The target was a DUF4468 domain-containing protein from Flavobacteriaceae.

Target sequence: MKIKQTITLIIILISATVSFAQSTDLDKDITEINILMKENGINNKYYTQLSVSDDKLIFENVGSQYKLKNTQKREITIEKIVLKKIKLTSTNRHNRTLTSTIEIKTKGKHIYNDALKGNYSNCFIFLKVKKEEVAETVQNKIIELITKLQA

Starting nanobody, numbered sequentially: QVQLVESGGGLVQAGGSLRLSCAASRRSFSYMPVAWFRQAPGKEREFVAKISSDGSSTTYGDSVKGRFTISRDNAEYLVYLQMDSLKPEDTAVYYCAARFSYGVKSEFSRSSYWGQGTQVTVSS

Here is the predicted structure of the unmutated complex.
């Protein structure tokens, strides 16, 4: 019966489409975080970007500001990140902006700092925001990303 | 930790076929490109095949192209290497490796997740 074969083919195609719609979107998650971090950097020329390579979460400071060279790149072993210790702290500024700091900690010294050529147990990501809720959004997206990477 | 375990190796006659499996312990495996490498005694580790995290892209080493097929089942956290038309020069320890690769261009390295390997021996 040709009608049965046609219905079976349609069902198989629908099932394949649904499965494909559940595919990973870590590229999207990372792009969203990086847009927010660029928009809320020191300025459009000095900001932090993240990437994920091998078993490392990587934060790289972008820009030519020479005082940032010693924190240019941090490579963090994903499995050593202590999610519950990720902490946001904000300091008010006179120009109605906040300096917000996201602290990431590892169990042991599993954060390589390329500028200092050493391993550390914490590092800091700096944001300049007009509202703390923007920094909270960045923190929550980073927590969600790390949760997926550690799953 | 992501733990990778290869299986399916063994002894096979030239011209035969073998299917290797790479099993992962963690859900995050589905976010990782996976590659097979092999190493024969006294030789450097050689790239065999690579598959993207969603399975949509595959790449093969010149020496295996047309004979080997890499595939994956993300629901079961498995990657396969189907090896057909096997030759004695395919004799090696076969390793699977997995890594995250988002926001940078980089290659598999010692920092990738590696299995311990499975022996494939092709007799003439």
């Amino acid at each position: 019966m040709k009608i049965k074969q046609t219905i079976t083919l349609i069902i198989i195609l629908i099932s394949a489409t649904v499965s494909f719609a559940q595919s990973t979107d870590l590229d999207k998650d990372i792009t969203e975080i990086n847009i927010l971090m660029k928009e809320n950097g020191i300025n459009n020329k000095y900001y932090t970007q993240l990437s994920v390579s091998d078993d490392k979460l990587i934060f790289e400071n972008v820009g030519s500001q020479y005082k940032l060279k010693n924190t240019q790149k941090r490579e963090i072993t994903i499995e050593k990140i202590v999610l519950k210790k990720i902490k946001l702290t904000s300091t008010n500024r006179h120009n109605r902006t906040l300096t917000s700091t996201i602290e990431i900690k590892t169990k042991g010294k599993h954060i390589y700092n390329d500028a200092l050529k050493g391993n550390y147990s914490n590092c800091f990501i700096f944001l300049k925001v007009k509202k703390e809720e923007v920094a909270e959004t960045v923190q929550n997206k980073i927590i969600e990303l790390i949760t997926k990477l550690q799953a | 930790q992501v733990q990778l375990v290869e299986s399916g190796g063994g002894l096979v006659q030239a011209g035969g076929s073998l299917r290797l499996s790479c099993a992962a312990s963690r859900r995050s495996f589905s976010y990782m490109p996976v590659a097979w490498f092999r190493q024969a005694p006294g030789k450097e580790r050689e790239f065999v095949a690579k598959i993207s995290s969603d399975g949509s892209s595959t790449t093969y080493g010149d020496s295996v192209k047309g004979r080997f097929t890499i595939s994956r089942d993300n629901a079961e956290y498995l990657v396969y290497l189907q090896m057909d038309s096997l030759k004695p020069e395919d004799t090696a320890v076969y390793y699977c490796a997995a890594r995250f690769s988002y926001g940078v261009k980089s290659e598999f390295s010692r920092s990738s997740y590696w299995g311990q390997g499975t022996q494939v021996t092709v007799s003439s």

All structures and binding outcomes described here were computed, and none was measured experimentally.

## S to N at position 28

In the binder's CDR1, S28 hydrogen-bonded to the backbone of target L149 and A151 and packed against L149. The predicted effect of replacing it with N was favorable, and this variant became the parent. N28 kept those hydrogen bonds and packed against A151 instead. Binder R26 lost its packing on target Q150 and A151 but gained a salt bridge to E79, which binder Q1 also contacted. The benefit may have come from this rearrangement around the target's C-terminus.

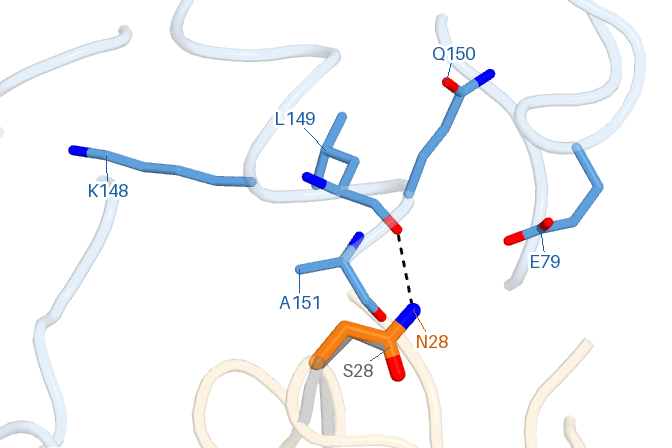
S to N at position 28, with the old binder superposed on the new pose: old side chain gray, new one orange, and target E79 and K148–A151 blue. The close-ups each come from a single predicted structure, whose polar contacts are dashed; the text goes by what most predictions agree on, which may be fewer bonds.

## D to S at position 54

Binder D54, in CDR2, had no persistent target contact. Engineered into the parent, S was predicted to preserve binding, and the parent was retained. S54 rested against target S23, a contact that apparently added little.

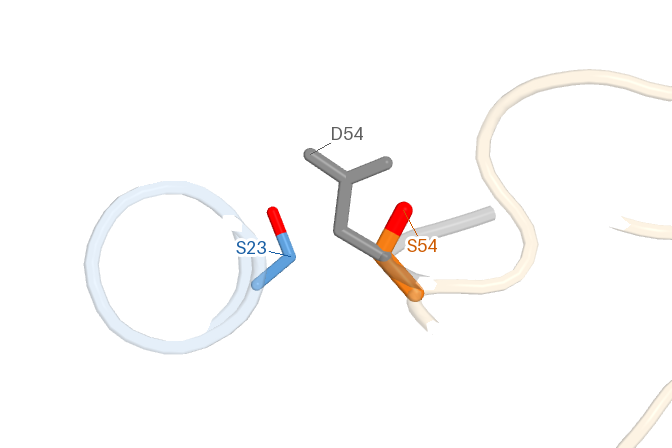
D to S at position 54, beside target S23.

## Y to Q at position 31

Binder Y31, in CDR1, packed against target T24, L26 and K148. With Q in its place, predicted engagement of the target waned sharply. No reliable complex was obtained. The flexible amide probably could not substitute for a broad ring spanning these residues.

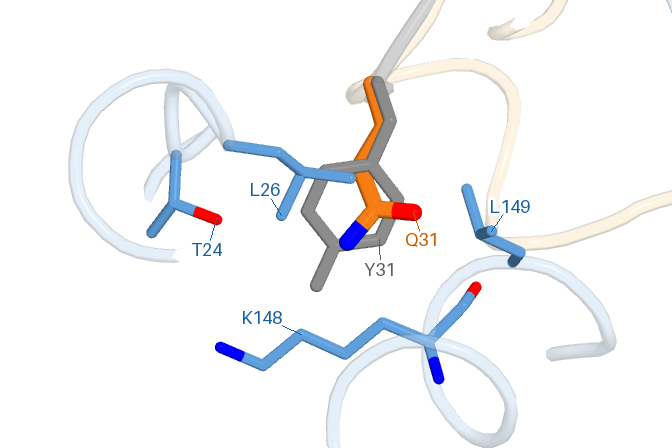
Y to Q at position 31, superposed on the parent's pose, with target T24, L26, K148 and L149.

## Y to Q at position 113

Binder Y113, in CDR3, lay against target D55. Its replacement with Q was expected to weaken binding. Q113 made no lasting contact and the binder shifted, with its R99 losing contacts to target S53 and D54 and gaining a salt bridge to D27. That displacement may have mattered more than the lost ring.

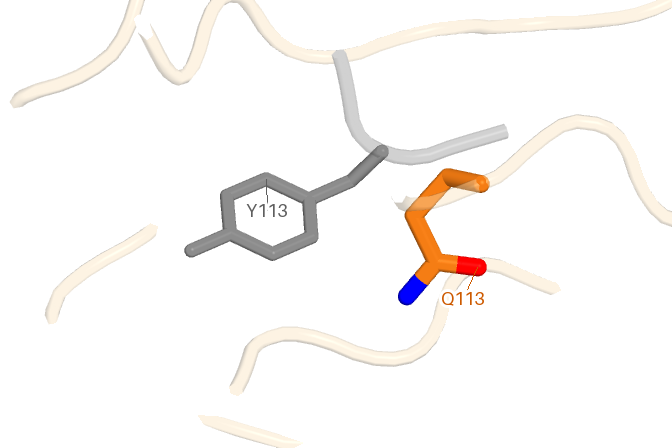
Y to Q at position 113, with the old binder superposed on the new pose and no target residue close enough to draw.

## R to L at position 26

Binder R26, in CDR1, formed a salt bridge with target E79 and hydrogen bonds to the backbone of Q150 and A151. In the L variant, the binder's modelled hold was much weaker. Its placement became uncertain, plausibly because L offers neither a charge nor side-chain hydrogen-bond donors.

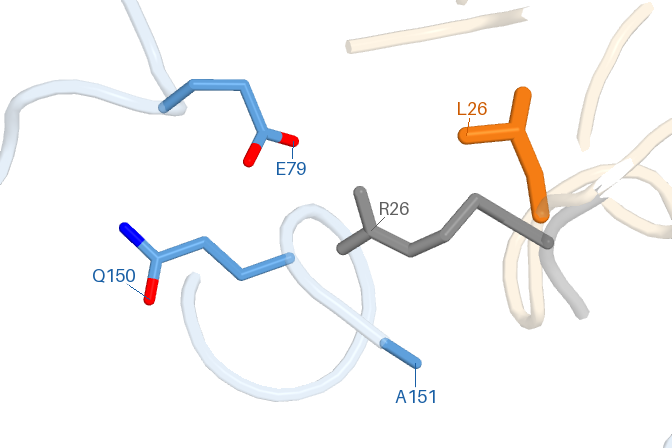
R to L at position 26, superposed on the parent's pose, with target E79, Q150 and A151.

## S to T at position 101

Binder S101, in CDR3, only grazed target V52. The binder bearing T fell far short of the parent in predicted binding. T101 brushed target V52, S53 and D54, the pose moved, and binder R99 again traded contacts with target S53 and D54 for D27. A branched side chain may have been difficult to accommodate beside this target strand.

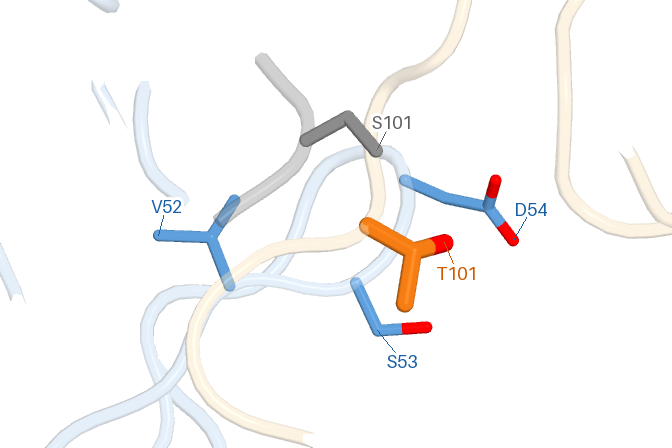
S to T at position 101, with target V52, S53 and D54.

## N to M at position 28

Binder N28 hydrogen-bonded to the backbone of target L149 and A151. The computed effect of M on binding was strongly detrimental, and no dependable pose emerged. Longer and nonpolar, M presumably could not supply the hydrogen bonding available to both S and N.

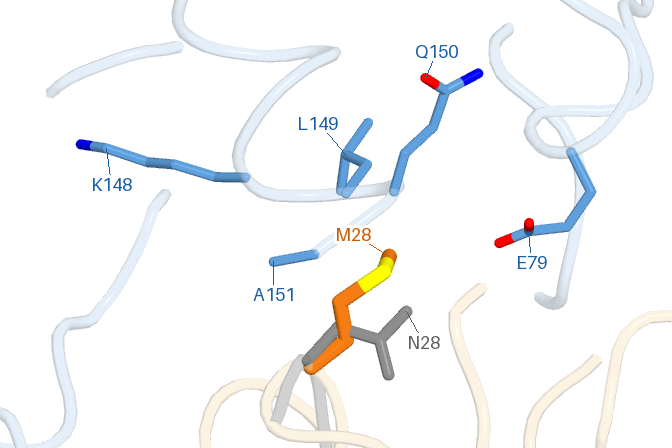
N to M at position 28, superposed on the parent's pose, with target E79 and K148–A151.

## P to A at position 33

Binder P33, in CDR1, made no sustained contact with the target. Introducing A tightened predicted binding, and the variant became the parent. A33 made no sustained contact either, so the contacts did not explain the gain. Removing the proline's backbone constraint may have helped indirectly.

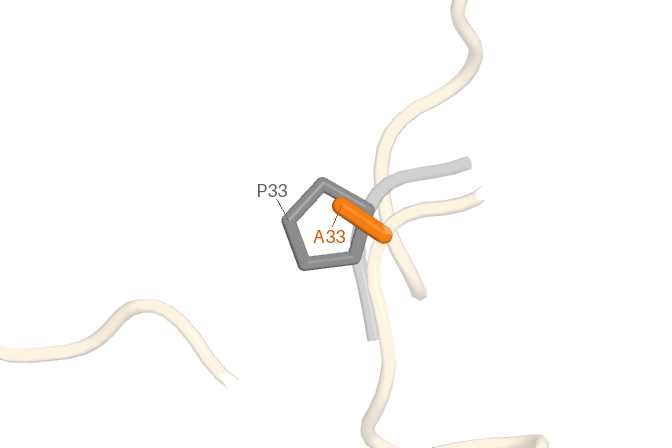
P to A at position 33, with no target residue close enough to draw.

## Y to N at position 102

Binder Y102, in CDR3, packed against target L26, D27, I30 and V52 and shared a backbone hydrogen bond with V52. Modelled engagement by the N variant declined steeply. N102 contacted target I30, S51 and V52 but not L26 or D27, and the pose changed. The small amide probably left the largely hydrophobic surface between helix and strand underfilled.

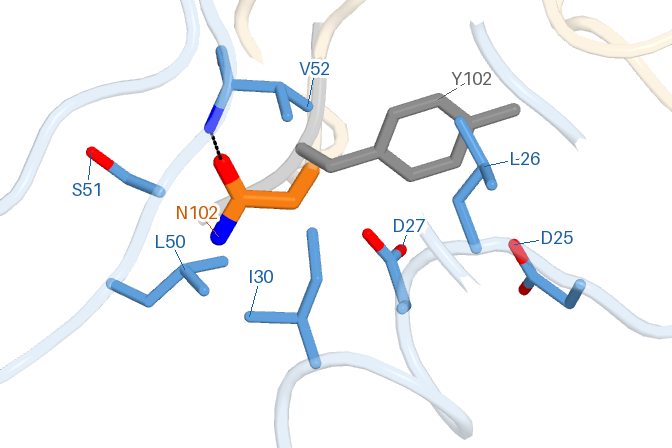
Y to N at position 102, with target D25–D27, I30 and L50–V52.

## R to F at position 99

Binder R99, in CDR3, hydrogen-bonded to target S53 and formed a salt bridge with D54. Replacement with F was expected to weaken binding. F99 scarcely reached target D54, and binder S106 and S109 lost their hydrogen bonds to target S53 and D54, respectively. New contacts from binder S112 apparently could not compensate at this polar, acidic site.

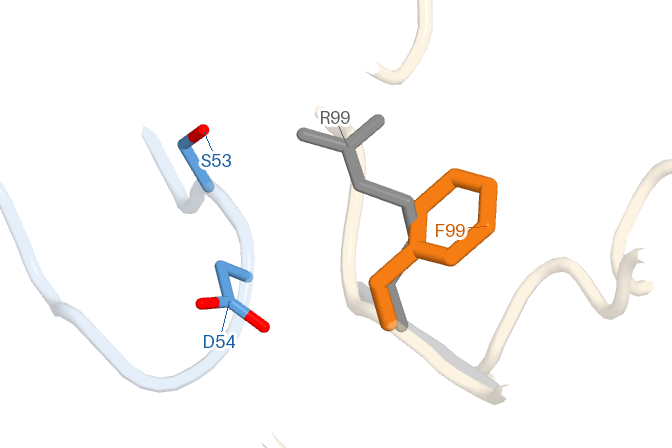
R to F at position 99, with target S53 and D54.

## F to K at position 100

Binder F100, in CDR3, packed against target V52, D54, I78 and L149. In the K variant, the predicted hold on the target was far weaker. The binder moved, and K100 kept only the packing and backbone hydrogen bond with target D54. Its charge was probably ill suited to the hydrophobic cluster that the ring had covered.

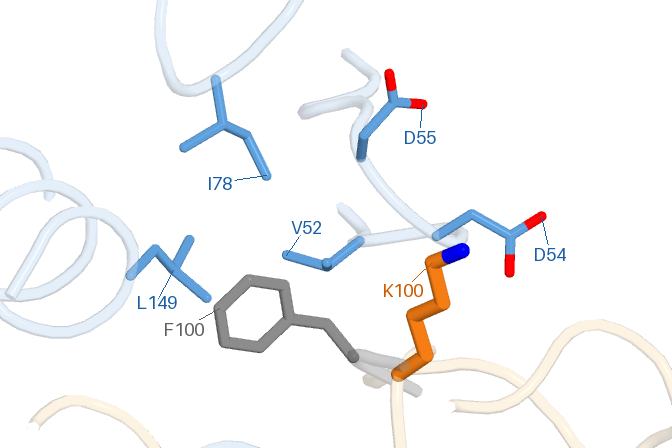
F to K at position 100, with target V52, D54, D55, I78 and L149.

## R to Y at position 26

Binder R26 still linked target E79 to the backbone of Q150 and A151. The binder bearing Y greatly underperformed the parent in predicted binding and could not be placed reliably. Y can donate a hydrogen bond but, like L, is uncharged, suggesting a need for the positive charge and multiple donors of R.

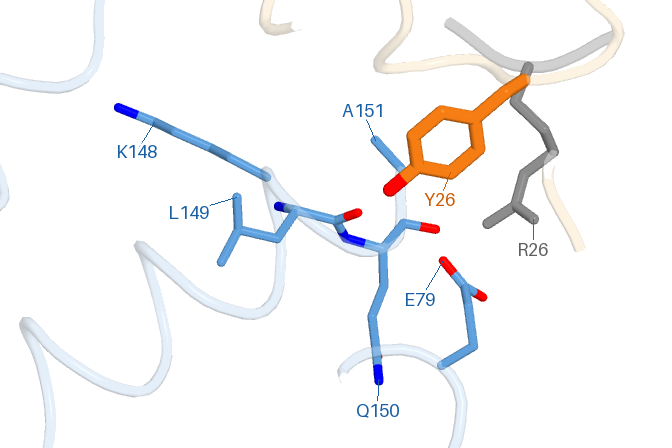
R to Y at position 26, superposed on the parent's pose, with target E79 and K148–A151.

## G to Q at position 103

Binder G103, in CDR3, made only marginal contact with target D27 and S51. The predicted effect of Q on binding was favorable, and this variant became the parent. Q103 hydrogen-bonded to target D27 and T31 and packed against I30 and S51. It likely filled unused space while reaching polar partners on the helix.

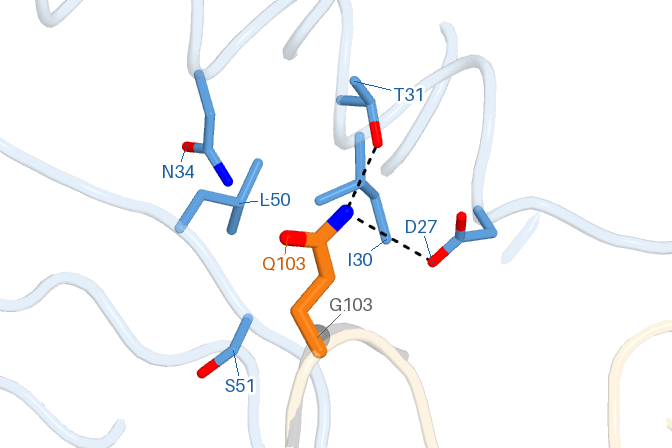
G to Q at position 103, with target D27, I30, T31, N34, L50 and S51.

## N to W at position 28

Binder N28 remained hydrogen-bonded to the backbone of target L149 and A151. Placed in the parent, W markedly loosened predicted binding and yielded no credible pose. Together with M, it suggested that large hydrophobic side chains fit poorly against the target's C-terminus.

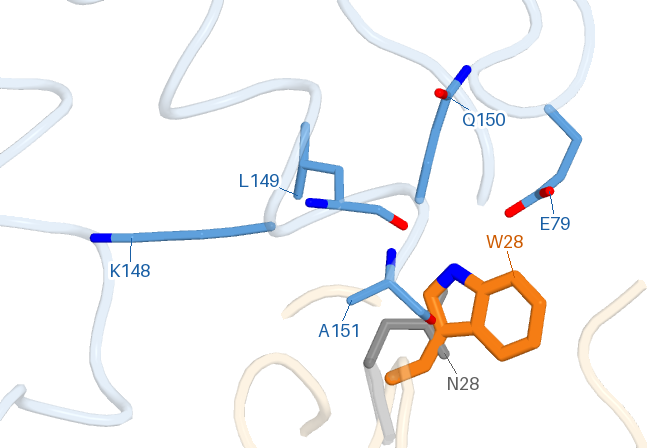
N to W at position 28, superposed on the parent's pose, with target E79 and K148–A151.

## Y to V at position 113

Binder Y113 still rested on target D55. Predicted engagement by the V variant persisted essentially unchanged, and the parent was kept. Like Q113, V113 had no stable target contact, so packing on D55 appeared dispensable. The earlier penalty may instead have reflected the shift in pose, although the parents also differed.

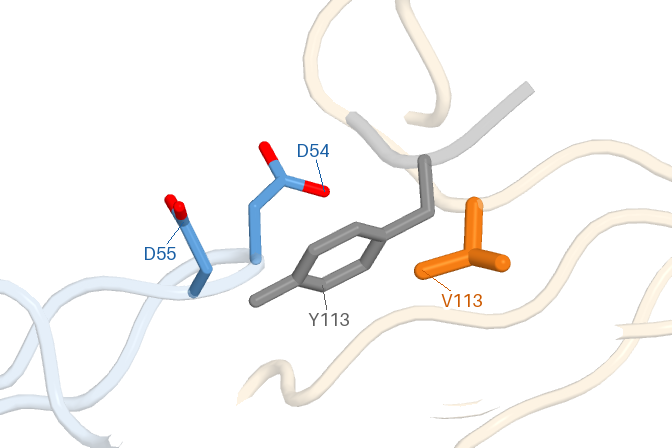
Y to V at position 113, with target D54 and D55.

## Y to A at position 31

Binder Y31 continued to span target T24, L26 and K148. Truncation to A was expected to weaken binding severely. As with Q, no trustworthy pose was found, consistent with a need for the ring's packing surface.

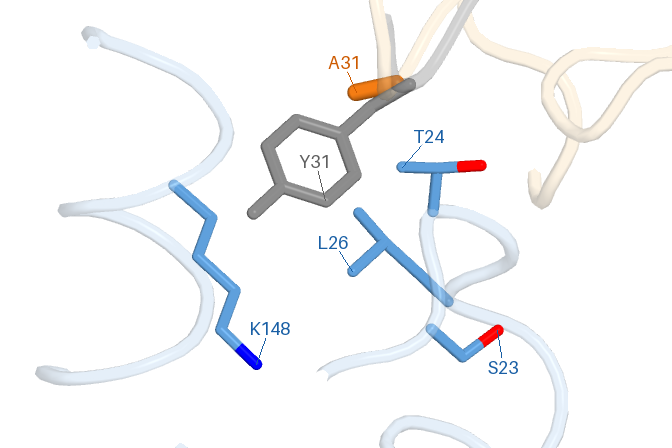
Y to A at position 31, superposed on the parent's pose, with target S23, T24, L26 and K148.

## Final design and target preferences

The best design combined S to N at position 28, P to A at position 33 and G to Q at position 103. Its interface was modelled with confidence, and its predicted binding was far better than that of the starting nanobody.

Final sequence: QVQLVESGGGLVQAGGSLRLSCAASRRNFSYMAVAWFRQAPGKEREFVAKISSDGSSTTYGDSVKGRFTISRDNAEYLVYLQMDSLKPEDTAVYYCAARFSYQVKSEFSRSSYWGQGTQVTVSS

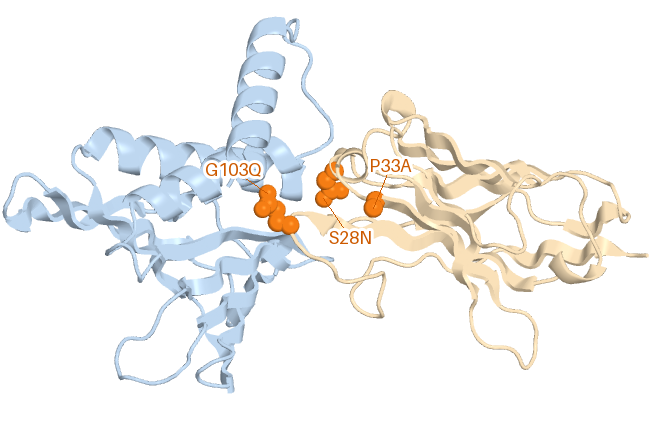
The final complex, with the target pale blue, the binder pale orange and side chains differing from the start as orange spheres.

The predictions favored an interface carried by CDR1 and CDR3, with aromatic binder residues at three sites: Y31 against target T24, L26 and K148; F100 against V52, I78 and L149; and Y102 against L26, I30 and V52. Around these, they favored positively charged binder R26 and R99, paired with target E79 and D54, respectively. Binder position 28 suited a compact polar side chain, preferably N, facing the target's C-terminal backbone, and position 103 suited an amide reaching target D27 and T31.

Elsewhere on the binder, A was preferred to P at position 33, position 54 tolerated S, and position 113 accepted V but not Q. The predictions argued against exchanging the three central rings for small, polar or charged side chains, removing either paired positive charge, placing hydrophobic bulk at position 28, or enlarging S101 even to T.